Scientist: A tryptophan ends the target's chain, on a loop that joins a helix and nearby strands to form our site. The target is UPF0102 protein Adeh_1910 from Anaeromyxobacter dehalogenans.

Its sequence is: MAGGAGGDGDGRQALGREGEALAAAWLAERGFRILDRNHRTRRGEVDLVCRDGEVLVFVEVRSRTSGAQGGPEETVGPLKGRRVVAAATDWALGHGGLEQAIRFDVVAVTFGDGEPRVEHFPAAFDGDGRPGHW

The starting minibinder, 86 residues long, is: SVDHLFRGEGYALIIAKLAPGVYKLTLIRIDDPDAEPISMYVDKNGRLHLNNEKYRDEAKRALKTFPILDVSEENGKLKVKVKKLR

Computed backbone of the complex, before any changes:
């Protein structure tokens, strides 16, 4: 069961849900507070909303298997990034004041024969959905 | 590094500090879900550069509504000062 981003088919949905759970646990173990999951709007979705200290962190979780179809899929494309930013903005406007420190992260979860591998890419993209500056 | 999100009327503004005095600004239209964000940056001399100049008049009007910014025009060029970010 290999593939790109989750969201269609029972196998890909299960992989995505397992990856999101692993990402959430991995981040919580490292001090992030999980505030919300799977926030969806008409314009987009964000997998995890977290707080890292005083920073509101919006996380896109990428799940994949390492078989013959496991290519490097570390970057978030502009269209997907804009969808995450749209949903993140909706969340922030519904839950906060007029100014909030924010960050957009990617967590990649790779399933293979052993323990899943989790990679965290802080500030992976910016407010227009393009790859970040660092 | 972190970005800063500000709520305005009809727009959200995201400010990313790229270097001292250099910022990326992104305006997001809250009420138009299919509209692309308006991307721009402020260089070290305070000059605003839009990625797409067709949005110049809209950006000028929208940015003026955010208290964190001072927006002016000198010799036909838009200038933006980003006040102290918390």
């Amino acid at each position: 069961m290999a593939g790109g981003a989750g969201g269609d088919g029972d196998g890909r949905q299960a992989l995505g849900r397992e990856g999101e759970a692993l990402a959430a646990a991995w981040l919580a173990e490292r001090g992030f507070r999980i505030l919300d999951r799977n926030h969806r709007t008409r314009r987009g979705e964000v997998d995890l909303v977290c707080r890292d200290g005083e920073v509101l962190v919006f996380v896109e979780v990428r799940s994949r298997t390492s078989g013959a179809q496991g290519g490097p899929e570390e970057t978030v494309g502009p269209l997907k990034g804009r969808r995450v930013v749209a949903a993140a903005t909706d969340w922030a406007l519904g839950h906060g004041g007029l100014e909030q420190a924010i960050r957009f992260d990617v967590v990649a979860v790779t399933f293979g024969d052993g323990e899943p591998r989790v990679e965290h890419f802080p500030a992976a993209f910016d407010g227009d959905g393009r790859p970040g500056h660092w | 590094s972190v970005d800063h999100l500000f709520r305005g009327e009809g727009y959200a503004l995201i400010i990313a500090k790229l270097a001292p005095g250099v910022y990326k600004l992104t305006l997001i239209r809250i009420d138009d879900p299919d509209a692309e964000p308006i991307s721009m940056y402020v260089d070290k001399n305070g000059r605003l550069h839009l990625n797409n100049e067709k949005y110049r008049d809209e950006a000028k009007r929208a940015l003026k509504t955010f208290p964190i910014l001072d927006v002016s025009e000198e010799n036909g060029k838009l200038k933006v000062k980003v006040k102290k970010l918390r």

Colleague: Every structure and outcome we discuss is a computed prediction, untested by experiment. The binder's first strand pairs with the target backbone at Leu98, Gln100 and Ile102, while its third strand faces the target loop carrying Asp126 and Asp128.

Scientist: Do the binder substitutions Ile14→Val and Lys17→Met, in the second strand, favour binding or disfavour it?

Colleague: They are predicted to disfavour it. Valine still touches target Ile102 and Gly127, and position 17 has no steady contact either way. The smaller valine may fill its space less well, but this step cannot separate the substitutions.

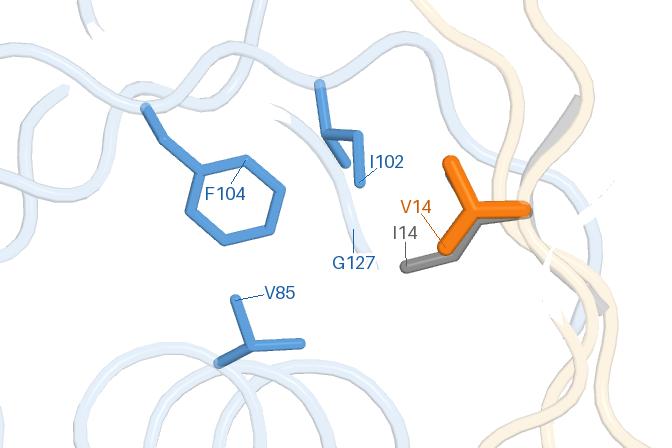
Ile14→Val near target Ile102 and Gly127, with the old side chain gray, the new one orange and target residues blue. Dashes in these pictures mark polar contacts in a single prediction; some don't hold up in repeat predictions, and the text doesn't count them.

Scientist: True or false: Asp3→Leu with Thr26→Met would cost some binding.

Colleague: True, predicted binding is lost. In the first strand, leucine keeps the backbone bond to target Ile102 and adds Phe104 and Asp126 as neighbours. Methionine extends threonine's reach to target Asp126. However, binder Arg7 loses its hydrogen bond to target Leu93, and greasy groups may be poor company for an aspartate.

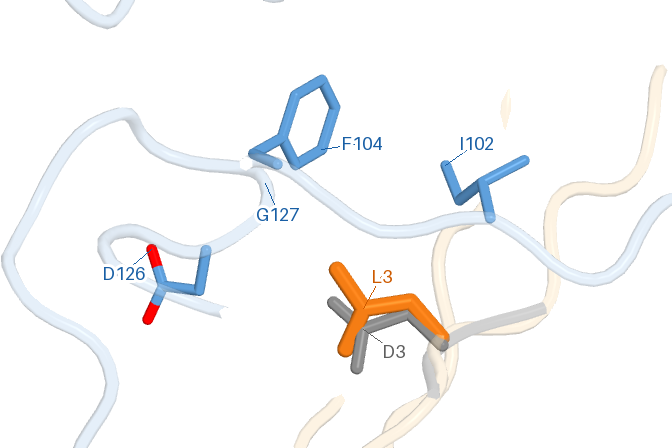
Asp3→Leu beside target Ile102, Phe104 and Asp126.

Scientist: Describe how the Thr26→Tyr variant binds compared with the best design so far.

Colleague: It is expected to bind about as well, so we keep the start. Tyrosine retains the contacts with target Gly127 and Asp128 and hydrogen-bonds to Asp126, but binder Lys24 loses its salt bridge to target Asp128. Those changes may cancel.

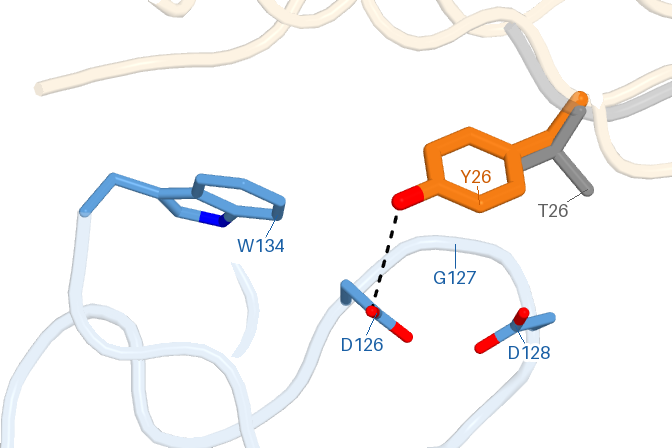
Thr26→Tyr with target Asp126, Gly127 and Asp128.

Scientist: True or false: Lys24→Tyr with Thr26→Asn changes binding very little.

Colleague: False; modelled binding deteriorates sharply. Lysine's salt bridges to target Asp126 and Asp128 give way to a tyrosine resting against Asp128. Asparagine trades threonine's packing for a hydrogen bond to the target's Gly127 backbone, and binder Pro33 leaves target Arg43. Losing charge pairing and packing together may be the cost.

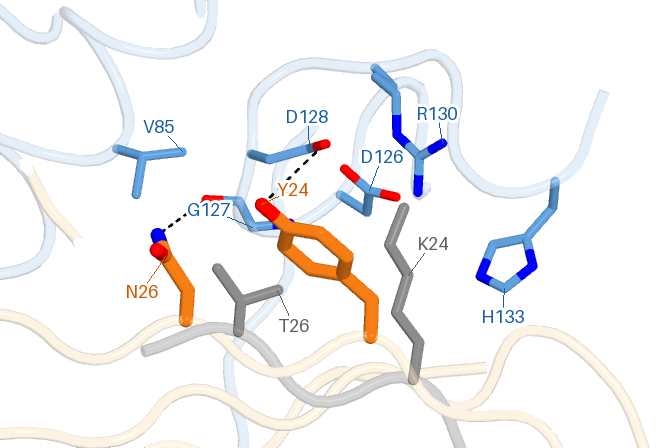
Lys24→Tyr and Thr26→Asn near target Asp126, Gly127 and Asp128.

Scientist: Does Lys24→His alone favour binding or disfavour it?

Colleague: Neither, the prediction suggests, and lysine stays. Histidine gives up both salt bridges but touches and hydrogen-bonds to target Asp128. A polar partner for that acid may be enough here.

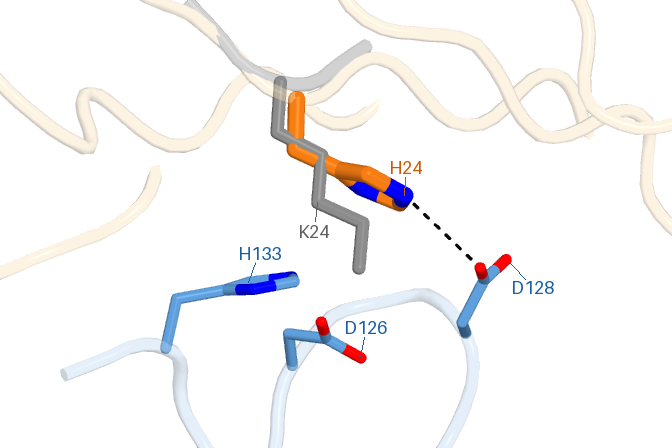
Lys24→His with target Asp126, Asp128 and His133.

Scientist: True or false: Tyr41→Lys, in the fourth strand, would cost some binding.

Colleague: False; it gains predicted binding and becomes the best design so far. Neither residue steadily touches the target, so the contacts do not explain the gain.

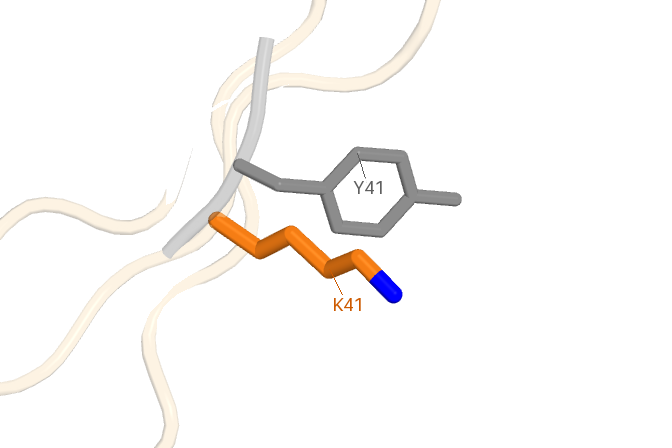
Tyr41→Lys, with no target residue close enough to be drawn.

Scientist: How does Leu5→Ala bind compared with that design?

Colleague: Far more weakly, by prediction. This first-strand leucine spans target Thr89 on the helix and Ile102 on the strand. Alanine keeps the backbone bond to target Gln100 but no longer reaches Thr89, and binder Arg7 loses its backbone bond to target Leu98. The missing bulk probably loosens the pairing.

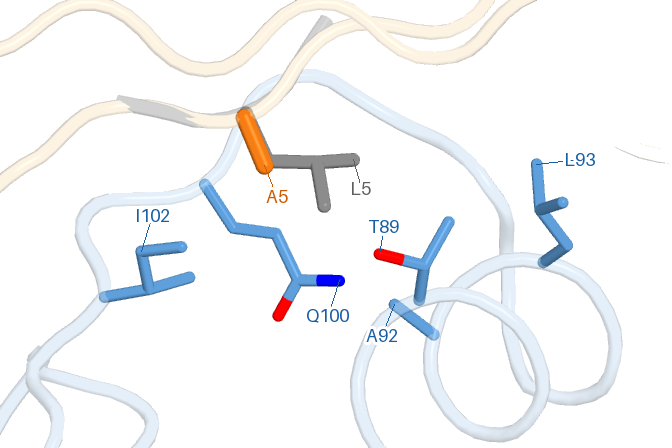
Leu5→Ala among target Thr89, Gln100 and Ile102.

Scientist: True or false: Asn51→Arg, in a binder loop, changes binding very little.

Colleague: False; computed binding improves, and Arg51 is carried forward with Lys41. Asparagine has no steady contact, whereas arginine lies near target Arg130, a like charge that hardly explains a gain. The benefit may be indirect, since binder Ala16 and Leu18 now meet target Asp126 and Gly132, respectively.

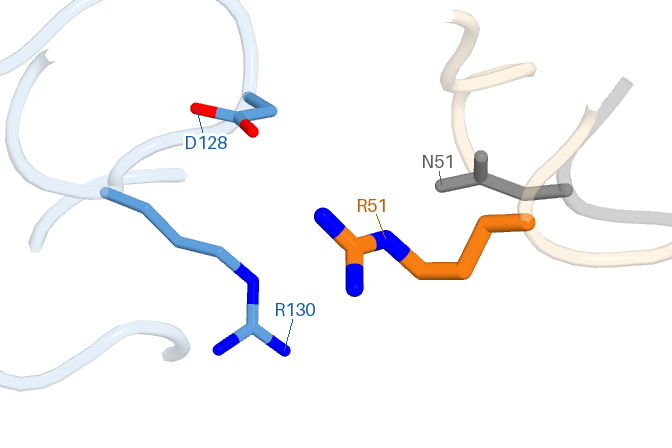
Asn51→Arg near target Asp128 and Arg130.

Scientist: Do Asp3→Val and Ile30→Leu together favour binding or disfavour it?

Colleague: They strongly disfavour it in the model. Valine keeps the backbone bond to target Ile102, while the loop leucine stays against target Leu93 and adds a backbone bond to Arg43. Yet binder Leu5, Ile14 and Leu18 lose touch with target Thr89, Ile102 and Gly132, respectively. Either substitution could be unsettling the wider fit.

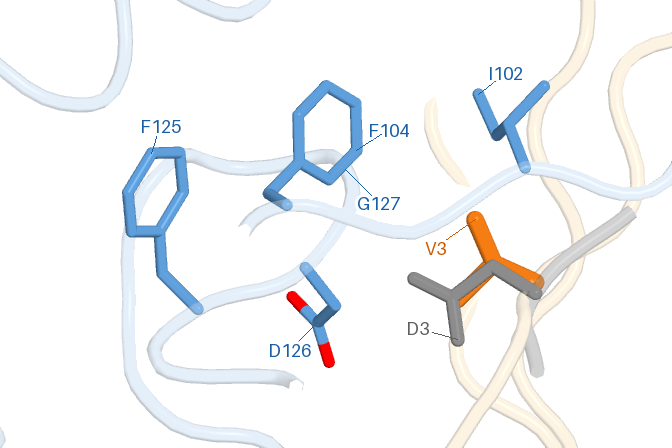
Asp3→Val beside target Ile102, Phe104 and Asp126.

Scientist: True or false: Arg7→Lys with Ile30→Gln would cost some binding.

Colleague: True, and the predicted loss is large. Lysine still touches target Leu93 and Leu98 but lacks the backbone bond to Leu98. Polar glutamine only grazes target Leu93, where isoleucine makes a hydrophobic contact. Binder Leu5 also loses its backbone bond to target Gln100, suggesting that the pair frays the strand pairing.

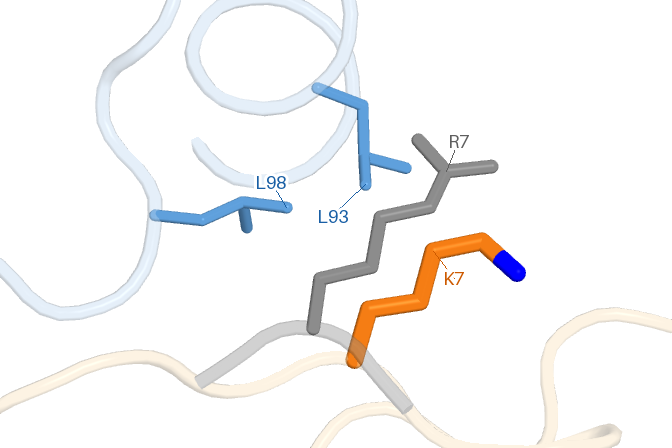
Arg7→Lys with target Leu93 and Leu98.

Scientist: Describe how the Leu5→Trp variant binds compared with the best design so far.

Colleague: It is predicted to bind more weakly. Tryptophan keeps leucine's partners and also reaches target Phe58, Ala88, Ala92 and Leu98. Backbone bonds form to target Glu99, but binder Arg7 loses its own to target Leu98. The large ring may distort the pairing, so touching more need not mean fitting better.

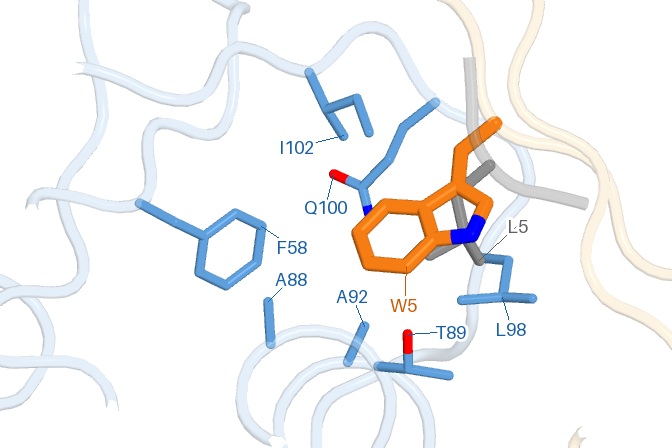
Leu5→Trp among target Phe58, Thr89, Leu98 and Ile102.

Scientist: True or false: Arg29→Asn with Pro37→Phe changes binding very little.

Colleague: False; modelled binding improves, and both are kept. Position 29, in the third strand, retains its backbone bond to target Arg43. The loop proline touches only target Arg82, whereas phenylalanine also covers Val85 and Ala86, and binder Ile14 gains target Phe104. Covering that nonpolar helix surface plausibly helps, though neither substitution is tried alone.

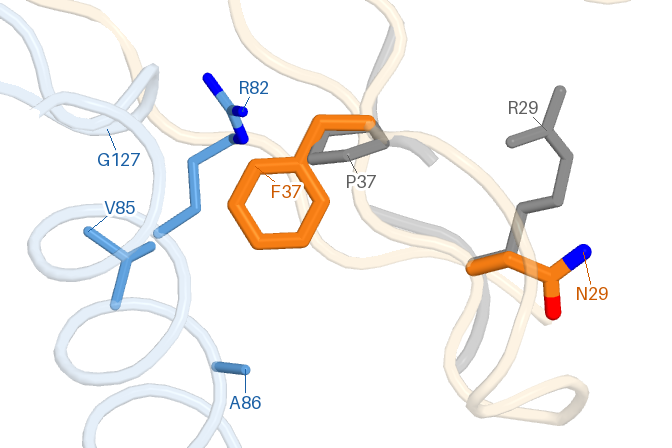
Pro37→Phe and Arg29→Asn, with target Arg82, Val85 and Ala86.

Scientist: Do Leu5→Phe and Lys24→His favour binding or disfavour it?

Colleague: They are expected to disfavour it. Phenylalanine reaches the same residues as tryptophan, and binder Arg7 again loses its backbone bond to target Leu98. Histidine merely touches target Asp128, giving up lysine's salt bridges and its contacts with target Pro131 and Trp134. Its neutral showing earlier casts suspicion on phenylalanine, but the surrounding design now differs.

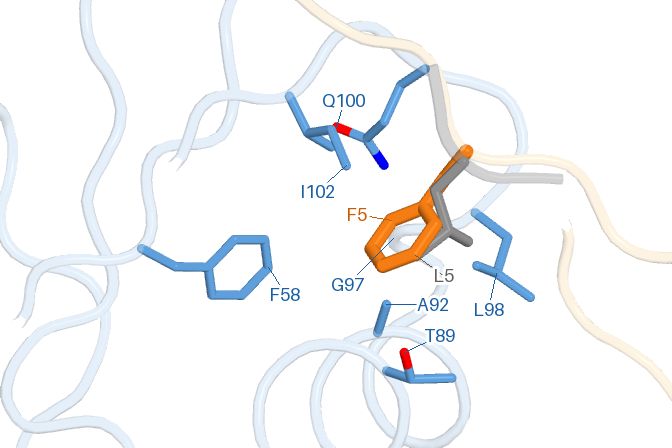
Leu5→Phe among target Phe58, Thr89, Leu98 and Ile102.

Scientist: True or false: Asp3→Tyr would cost some binding.

Colleague: True, much of the predicted binding is lost. Tyrosine removes a like charge near target Asp126 and touches both it and Phe104. It keeps the backbone bond to target Ile102 but stops nestling against that residue, and binder Ile14, Ala16 and Leu18 each lose a contact. The ring may displace the second strand.

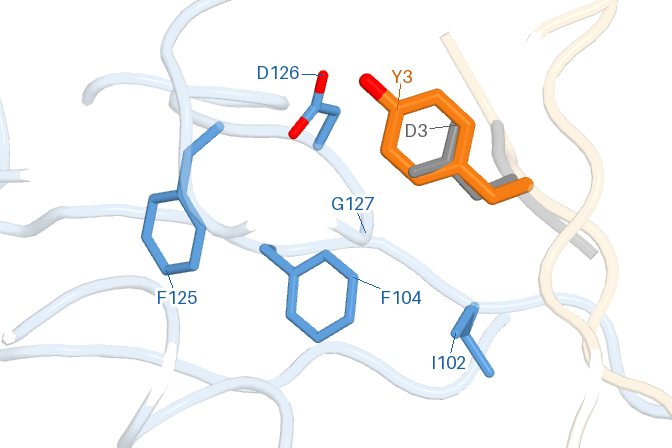
Asp3→Tyr beside target Ile102, Phe104 and Asp126.

Scientist: How does Leu18→Asp bind compared with the best design so far?

Colleague: More weakly, in the model. It exchanges leucine's contact with target Gly132 for a hydrogen bond to His133, while binder Leu5 leaves target Thr89 and binder Ala16 leaves target Asp126. Another acid may be unwelcome beside this aspartate-bearing loop.

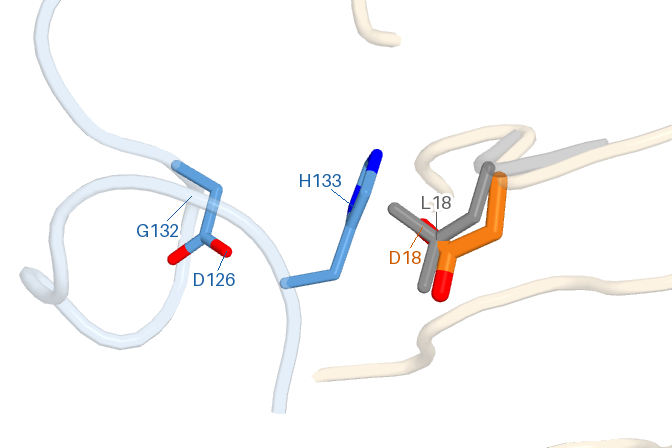
Leu18→Asp near target Asp126, Gly132 and His133.

Scientist: True or false: Ala19→Leu changes binding very little.

Colleague: True, as predicted, so alanine stays. Neither side chain at this second-strand position steadily meets the target, which probably leaves the extra bulk nothing to do.

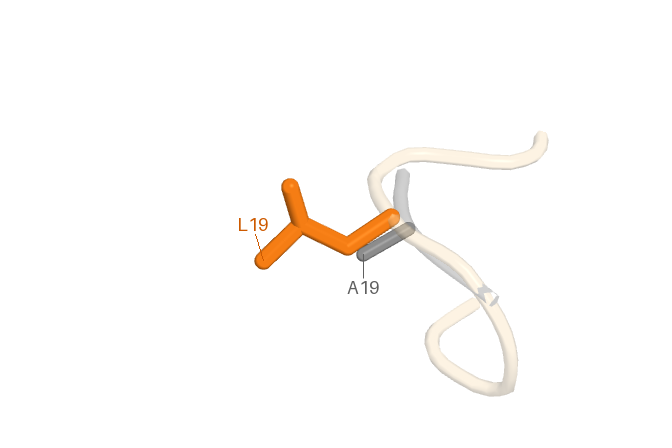
Ala19→Leu, with no target residue close enough to be drawn.

Scientist: Which design comes out best overall?

Colleague: The one carrying Arg29→Asn, Pro37→Phe, Tyr41→Lys and Asn51→Arg. It is predicted to bind far better than the start, with a confidently modelled interface.

Its sequence is: SVDHLFRGEGYALIIAKLAPGVYKLTLINIDDPDAEFISMKVDKNGRLHLRNEKYRDEAKRALKTFPILDVSEENGKLKVKVKKLR

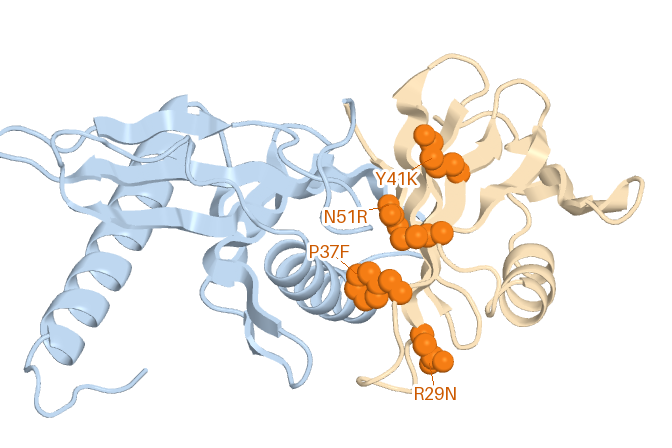
The whole final complex, with the target pale blue, the binder pale orange and side chains that differ from the start as orange spheres.

Scientist: So what does this target want from a binder?

Colleague: The predictions favour a first strand whose positions 3, 5 and 7 pair with target Ile102, Gln100 and Leu98. Position 5 suits a medium-sized hydrophobic side chain, leucine. Aspartate fares best at 3 despite the nearby acid, although only tyrosine is compared with it in isolation. Binder Arg7 and Ile30 cover target Leu93, and binder Ile14 lies against target Ile102 and Phe104.

Facing the target's acidic loop, they favour lysine at 24, with histidine tolerated in the starting design, threonine or tyrosine at 26, and leucine at 18. Against the helix they favour Phe37, accompanied by Asn29. Binder Lys41 and Arg51 help for reasons the contacts leave unclear.

Avoid alanine or aromatic rings at 5, hydrophobic or aromatic replacements at 3, an acid at 18, and the pairs Tyr24 with Asn26 and Lys7 with Gln30. Judge each new contact by what it displaces elsewhere.